# Fitting two helices to a DUF7352 domain

The target, a DUF7352 domain-containing protein, posed a mixed chemical problem. Its strands and loops presented methionine, proline and other nonpolar side chains alongside charges of both signs. A binder had to cover the greasy parts while leaving the charged groups either in water or with suitable partners.

Target sequence: MSKILKHYIMPSADVQHIEVPIGSQLISVIEQRDCIVVYALVDDPDREKEKVPVMCVGTGWDIKVPDDHYILRLIGTVKVGELVWHVLELQDINELPF

The starting minibinder, 86 residues long: GKFSVEEREGEDYIELRINDKVFRIDKDASKEELEKKQKQASKAFQEFIEEVEEEGYDEEYIVNLFRVFFRFMEEVTKLIQSKKNQ

This is the structural model for those sequences.
Amino acid sequence: MSKILKHYIMPSADVQHIEVPIGSQLISVIEQRDCIVVYALVDDPDREKEKVPVMCVGTGWDIKVPDDHYILRLIGTVKVGELVWHVLELQDINELPF
Amino acid sequence: GKFSVEEREGEDYIELRINDKVFRIDKDASKEELEKKQKQASKAFQEFIEEVEEEGYDEEYIVNLFRVFFRFMEEVTKLIQSKKNQ
Repeated sequence: MSKILKHYIMPSADVQHIEVPIGSQLISVIEQRDCIVVYALVDDPDREKEKVPVMCVGTGWDIKVPDDHYILRLIGTVKVGELVWHVLELQDINELPF
Repeated sequence: GKFSVEEREGEDYIELRINDKVFRIDKDASKEELEKKQKQASKAFQEFIEEVEEEGYDEEYIVNLFRVFFRFMEEVTKLIQSKKNQ
């Protein structure tokens, strides 16, 4: 039985990680209480956790994706305060699924 | 808990304190220096919040820490953008 769980994230020019059970999907992002919240669709909350790399960058920032990652998809774009933030899911090429 | 994050702004500076680490931004600094300090502060907050989250604090406590950091990041980003638009 799937659940939707939330994860607070921060603006960062560097990669940050969201811990979710293996097989979970990052599905949306919203502003909540002046923070950025990423929602994950979790199929099995008891499954072993994995670290999913993401970037949260402001409009106009220089974005430097590490050589061993690529941008998998845009999770969403959200306004917090006067600025607009973009949350990108990355894929570590050394952590590809079997 | 014993975790703290504080933002302070004066006429010519913006400051973020994460526990005993201090990140002071001179408003007159170059765009490159501002971006470097922004990156350093972000890395420090990431390490800090990961430690706080392991302690099992409630959501309200965590949200307040993030809100301080978001305010700092907003002000620094606006400052960086002001140098682009000159």

All structures and binding effects here, however plausible, were computed and not measured.

Two binder helices faced the site. Helix 1 placed F45 and Q46 against target M10 and paired K39 with target D14. Helix 2 ran from E59, beside target K6, Y8 and R33, through a row of nonpolar residues, to E74, T77 and K78 near target E82 and L83. A script chose the replacements, and each trial was built on and compared with the best design so far, called the parent.

## Helix 2 and target R33

Trial 1 combined E60K and V63T, and the predicted binding verdict was unfavorable. In the parent, binder E60 formed a salt bridge with target R33, while binder V63 rested against target Y8 and R33. The variant could not be placed reliably, so its contacts were unknown. Lysine may have repelled the arginine, or threonine may have put a hydroxyl where a methyl fitted better. The parent was kept.

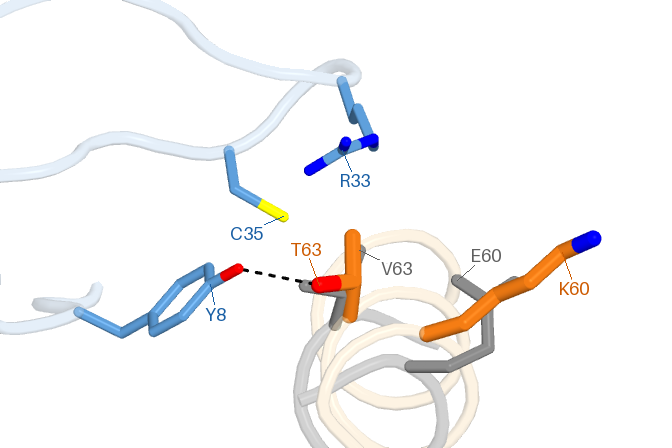
Binder replacements V63T and E60K beside target Y8, R33 and C35, with old side chains in gray, new ones in orange and target residues in blue. In every panel, a dashed line is a polar contact in that particular model; the discussion ignores those that don't recur across predictions.

Trial 2, E60T with E74D, was flagged in the prediction as a possible affinity loss. Again the model gave no trustworthy arrangement of the two chains. Threonine could not form the salt bridge to target R33. Aspartate had less reach than binder E74, which had lain along target G81, E82 and L83 and hydrogen bonded to the backbone of that loop. Either change could have been responsible, and neither was carried forward.

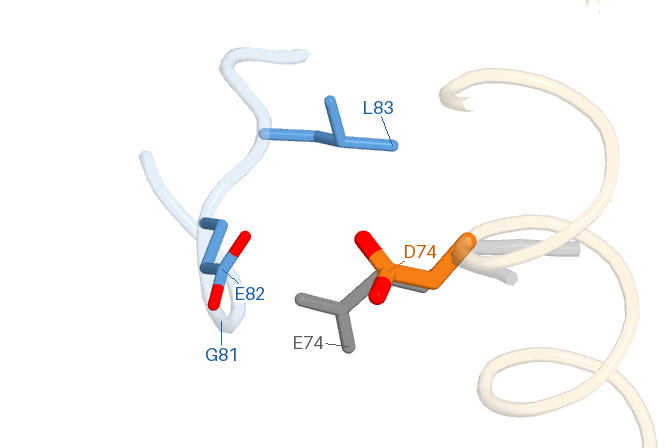
Binder replacement E74D beside target G81, E82 and L83.

## Helix 1 and target D62 and M10

In the model for trial 3, E35N appeared to leave the binder no better or worse at binding the target. Binder E35 had sat near another negative charge, target D62, which the neutral asparagine only grazed. Elsewhere, binder Q38 and K39 gained contact with target A13, but K39 lost its salt bridge to target D14 and binder E74 lost its packing against target E82. Any relief from repulsion may have been small or offset, and the parent stayed.

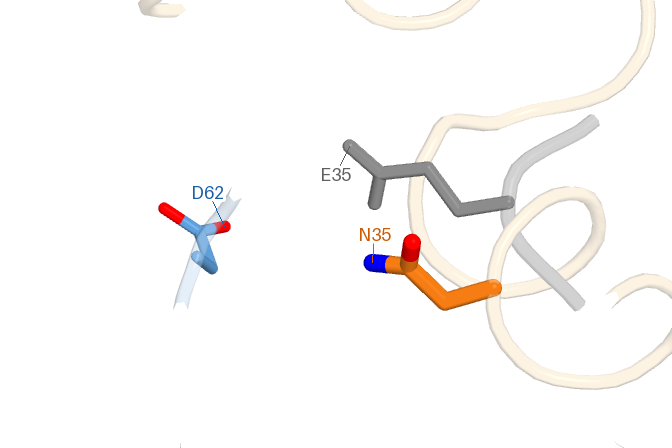
Binder replacement E35N beside target D62.

Should the binder carry F45L, trial 4 predicted, its affinity would hold steady. Leucine leaned on target M10 as phenylalanine had, suggesting that this contact did not need an aromatic ring. Binder F70 picked up target C56, while the salt bridge from binder K39 to target D14 disappeared. The replacement was not adopted.

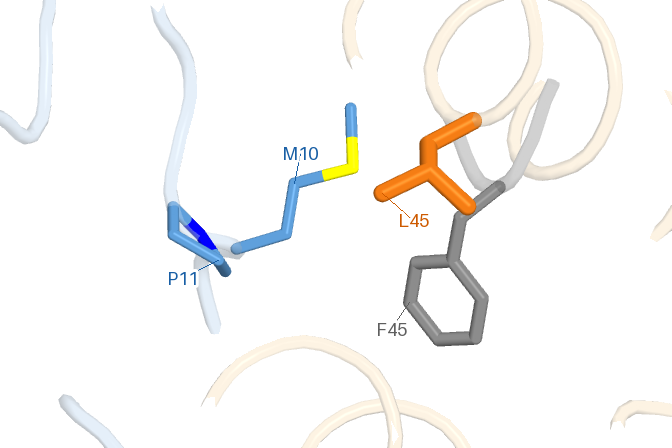
Binder replacement F45L beside target M10 and P11.

## The two ends of helix 2

In trial 5 the binder was changed by K78L, and what followed for predicted binding was enhancement. Binder K78 had formed a salt bridge with target E82, whereas leucine settled against the neighboring target L83. An exposed ion pair often earns little because water already solvates both charges well, so covering nonpolar surface was plausibly the better bargain.

Contacts on helix 1 changed too: binder E35 was no longer close to target D62, and binder Q38 and S42 eased away from target W61 and S12, respectively. The K78L design became the parent.

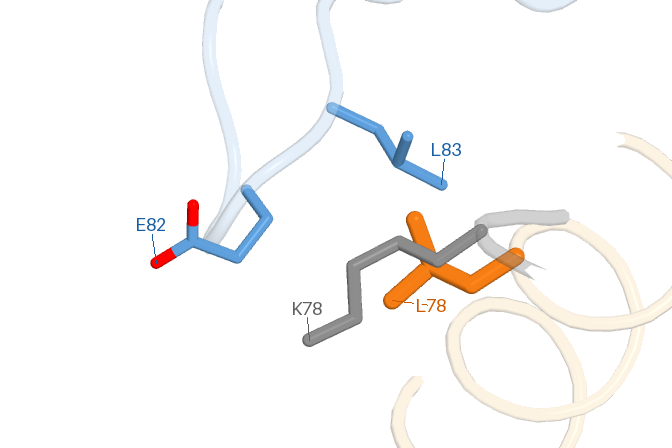
Binder replacement K78L beside target E82 and L83.

For Q46A with E74S, in trial 6, the computed binding verdict was neutral. On helix 1, binder Q46 had contacted target M10 and Q16, but alanine only brushed M10. Serine gave up the hydrogen bond from binder E74 to the backbone of target E82 and scarcely reached target L83 and W85. Meanwhile, binder F70 traded target M10 for V80 and W85. Either the lost contacts were worth little or that rearrangement compensated for them. The parent was unchanged.

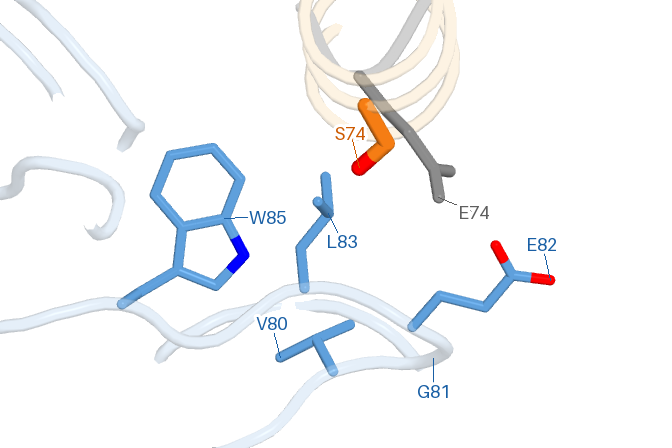
Binder replacement E74S beside target V80, G81, E82, L83 and W85.

The prediction for trial 7 flagged E60F as a possible affinity loss. In this parent, binder E60 made only glancing contact with target R33, and so did phenylalanine, so the contacts did not explain the result. Still, all three variants lacking this glutamate had fared worse, and this one isolated the position. Its negative charge may have helped at a distance near target K6 and R33. E60 stayed.

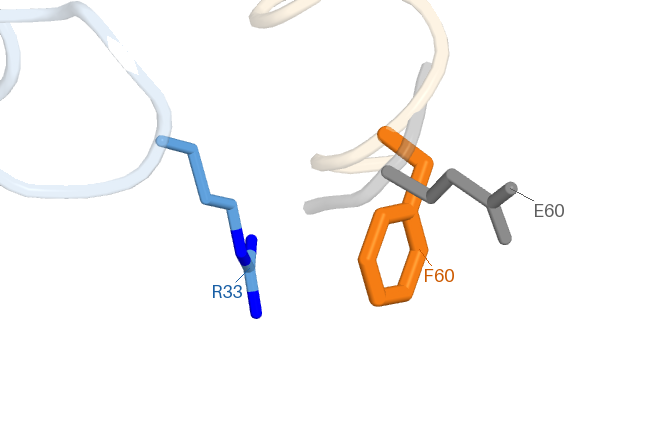
Binder replacement E60F beside target R33.

## The nonpolar center around target M10 and P11

As modelled in trial 8, F69Y with L78F appeared to leave binding no stronger or weaker. Tyrosine kept the contact that binder F69 had made with target M10, added packing against target P11 and hydrogen bonded to that proline's backbone. Binder F78 touched target E82 as well as L83. Elsewhere, binder E35 returned to the vicinity of target D62, and binder F70 exchanged target M10 for V80. A new hydrogen bond must repay the loss of bonds to water, which may be one reason the richer interface brought no benefit. Neither replacement was kept.

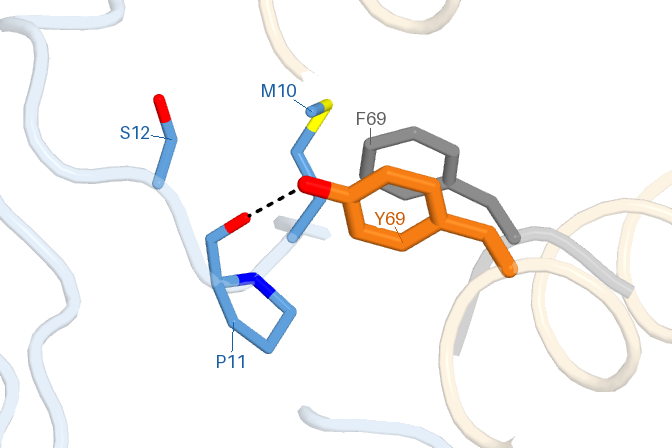
Binder replacement F69Y beside target M10, P11 and S12.

If the binder carried F45Y and F66M, as in trial 9, its affinity was expected to fall. Binder position 45 contacted target M10 with either ring. Binder F66, however, had spanned target Y8, I9 and M10, and methionine retained only Y8. That shrunken footprint was the likelier cause, although a cost from the tyrosine hydroxyl could not be excluded. The parent kept both phenylalanines.

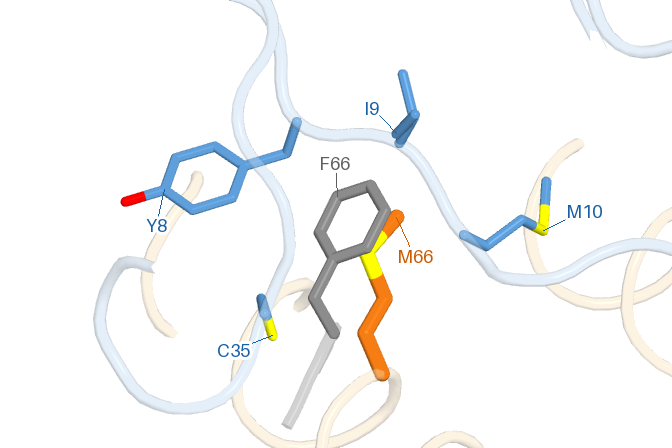
Binder replacement F66M beside target Y8, I9, M10 and C35.

Trial 10 changed the binder by E32K and F70I, and a large enhancement of predicted binding followed. Binder position 32, on helix 1, had no consistent target contact before or after. Binder F70 had touched target I9, M10, P11, C35 and I36, and isoleucine kept just the last three. Its neighbors gained packing, though: binder V63 against target C35, and binder R67 against target D34.

The smaller, branched side chain may have let helix 2 seat more snugly. The charge reversal at position 32 could also have contributed, through the binder's own fold or a distant attraction to the target's acidic residues. No variant separated the two, and both joined K78L in the new parent.

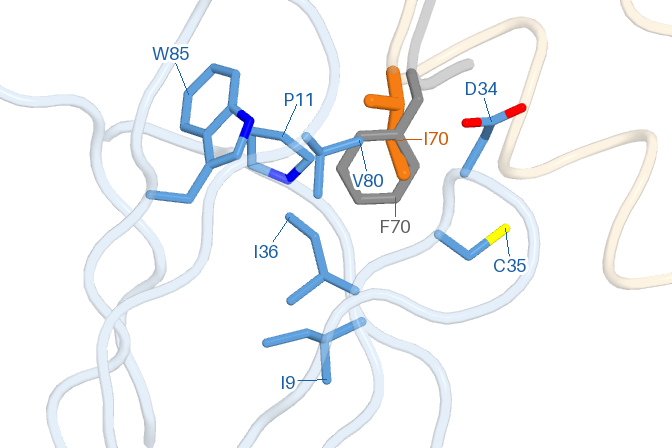
Binder replacement F70I among target I9, P11, D34, C35, I36, V80 and W85.

## The target's S12 to Q16 edge and the binder's outer positions

Looking at S42K in trial 11, the predicted binding verdict was strongly unfavorable. Binder S42 had only skimmed target M10, P11 and S12. Lysine pressed against target M10, S12 and D14, with a hydrogen bond to S12 and a salt bridge to D14. Yet packing was lost along helix 2, where binder V63 left target C35, binder F66 left target M10 and binder M73 left target W61. The long side chain apparently acted as a wedge, gaining polar contacts at the expense of the nonpolar center. Serine was retained.

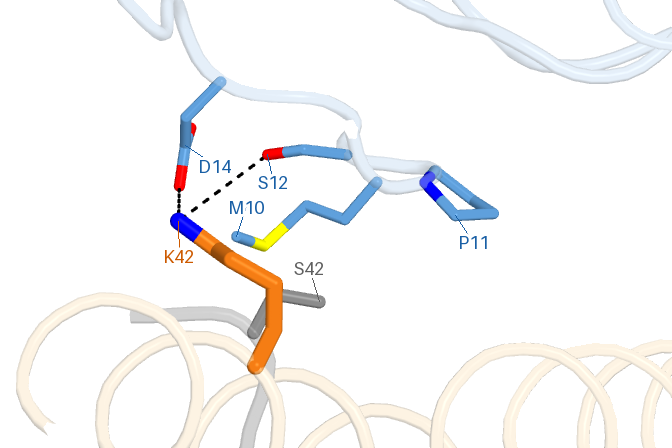
Binder replacement S42K beside target M10, P11, S12 and D14.

In trial 12, R8E was flagged as possibly making no difference to computed affinity. This position lay on the binder's first strand, where neither arginine nor glutamate held a lasting contact with the target. Binder V63 lost its contact with target C35 at no evident cost, and the parent stood.

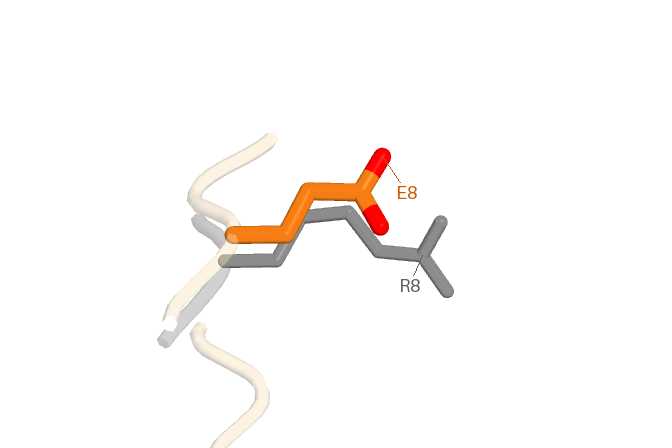
Binder replacement R8E, with no target residue near enough to be drawn.

In the model for trial 13, Q46W appeared to leave the binder worse at binding the target. Tryptophan preserved the glutamine's contacts with target M10 and Q16 and added target H17, so lost contacts offered no explanation. The bulky ring may have been a poor match for this partly polar edge, which would fit the earlier tolerance of alanine in a paired replacement. Q46 stayed.

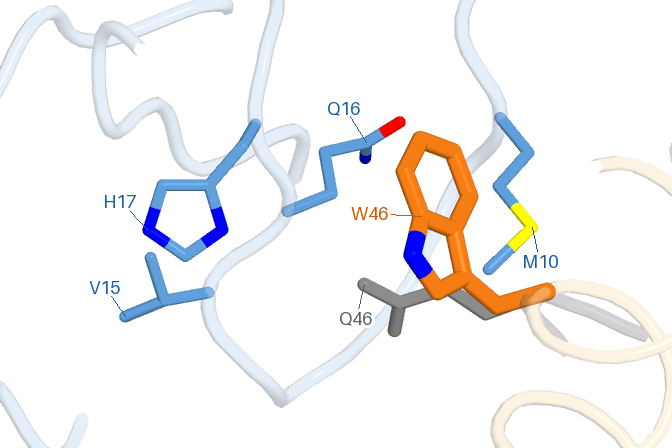
Binder replacement Q46W beside target M10, V15, Q16 and H17.

With the binder carrying K43R and I80V in trial 14, affinity was predicted to hold steady. Binder K43 had hardly reached target D14, whereas arginine formed a salt bridge with it. Binder position 80, on helix 2, made no regular target contact with either side chain, and binder E74 was no longer close to the like charge of target E82. The new ion pair was perhaps too exposed to add much. Neither replacement went forward.

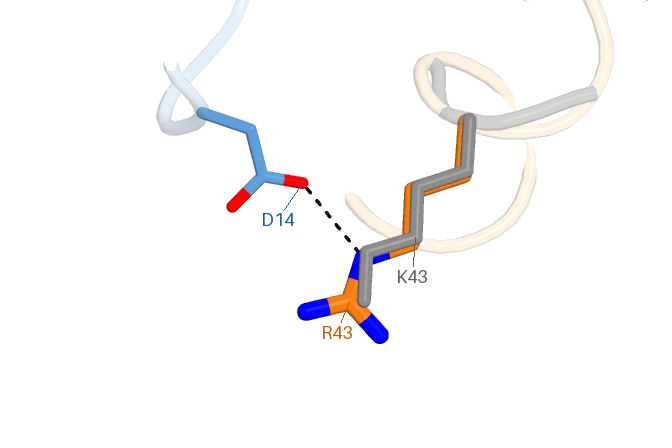
Binder replacement K43R beside target D14.

Trial 15 changed the binder by E47A, with no net effect on predicted binding. Neither side chain at this helix 1 position engaged the target consistently, so there was probably little to lose or gain. The parent remained in place.

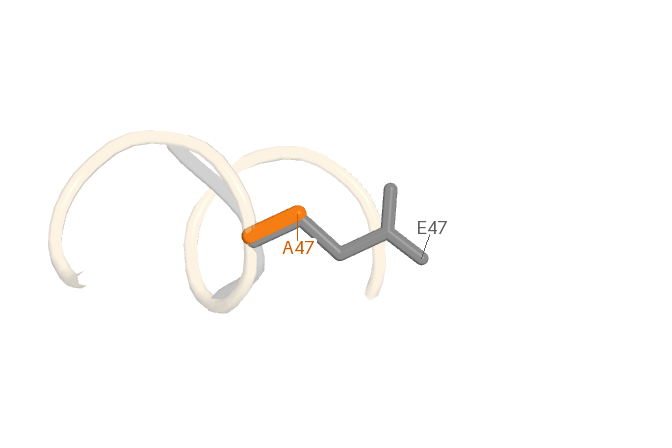
Binder replacement E47A, with no target residue close enough to appear.

For K39N with A44V, in trial 16, the modelled binding verdict was neutral. Binder K39 had lain against target D14 and formed a salt bridge with it, while asparagine merely grazed target A13. Binder position 44 had no stable target contact in either form. Binder S42 gained a hydrogen bond to target S12, and binder V63 slipped off target C35. Once more the pairing with target D14 looked dispensable, and the parent was kept.

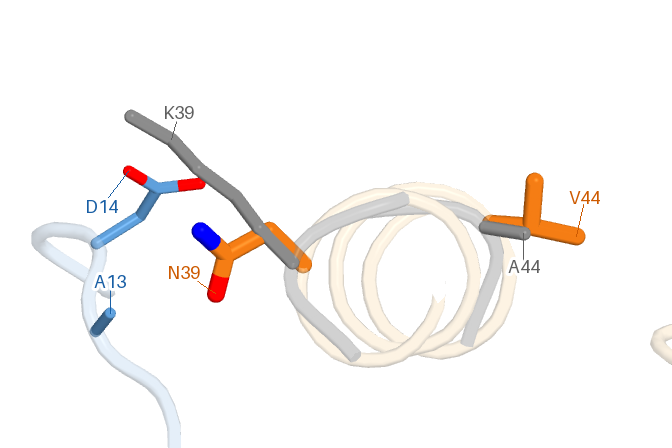
Binder replacements K39N and A44V beside target A13 and D14.

## What this target wants from a binder

The best design came from trial 10 and carried E32K, F70I and K78L. It was predicted to bind far better than the starting design, and its interface was modelled with confidence.

Final sequence: GKFSVEEREGEDYIELRINDKVFRIDKDASKKELEKKQKQASKAFQEFIEEVEEEGYDEEYIVNLFRVFIRFMEEVTLLIQSKKNQ

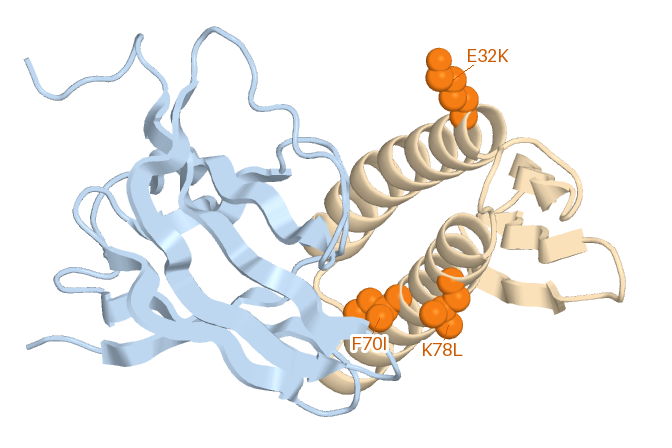
The whole final complex, with the target in pale blue, the binder in pale orange and the side chains that differ from the start as orange spheres.

The predictions favored a well-fitted nonpolar stripe along helix 2. Binder V63, F66, F69, I70 and M73 together covered target Y8 through P11, C35, I36 and W61, while binder T77 and L78 extended the stripe to target L83. Leucine over lysine at 78 was the one improvement isolated by a single replacement. The preferences for an aromatic ring at 66 and a compact, branched side chain at 70 rested on paired replacements, the latter inseparable from E32K. On helix 1, either phenylalanine or leucine served at 45.

Around that stripe, the predictions favored glutamate at binder position 60 and a small residue, serine, at 42. Binder E59 kept its salt bridges to target K6 and R33, as did binder R67 to target D34, although neither position was tested. Salt bridges to target D14 seemed to offer little. The changes to avoid were removing the acid at binder position 60, putting a long side chain at 42 or a bulky ring at 46, and giving up central packing for extra polar contacts at the rim.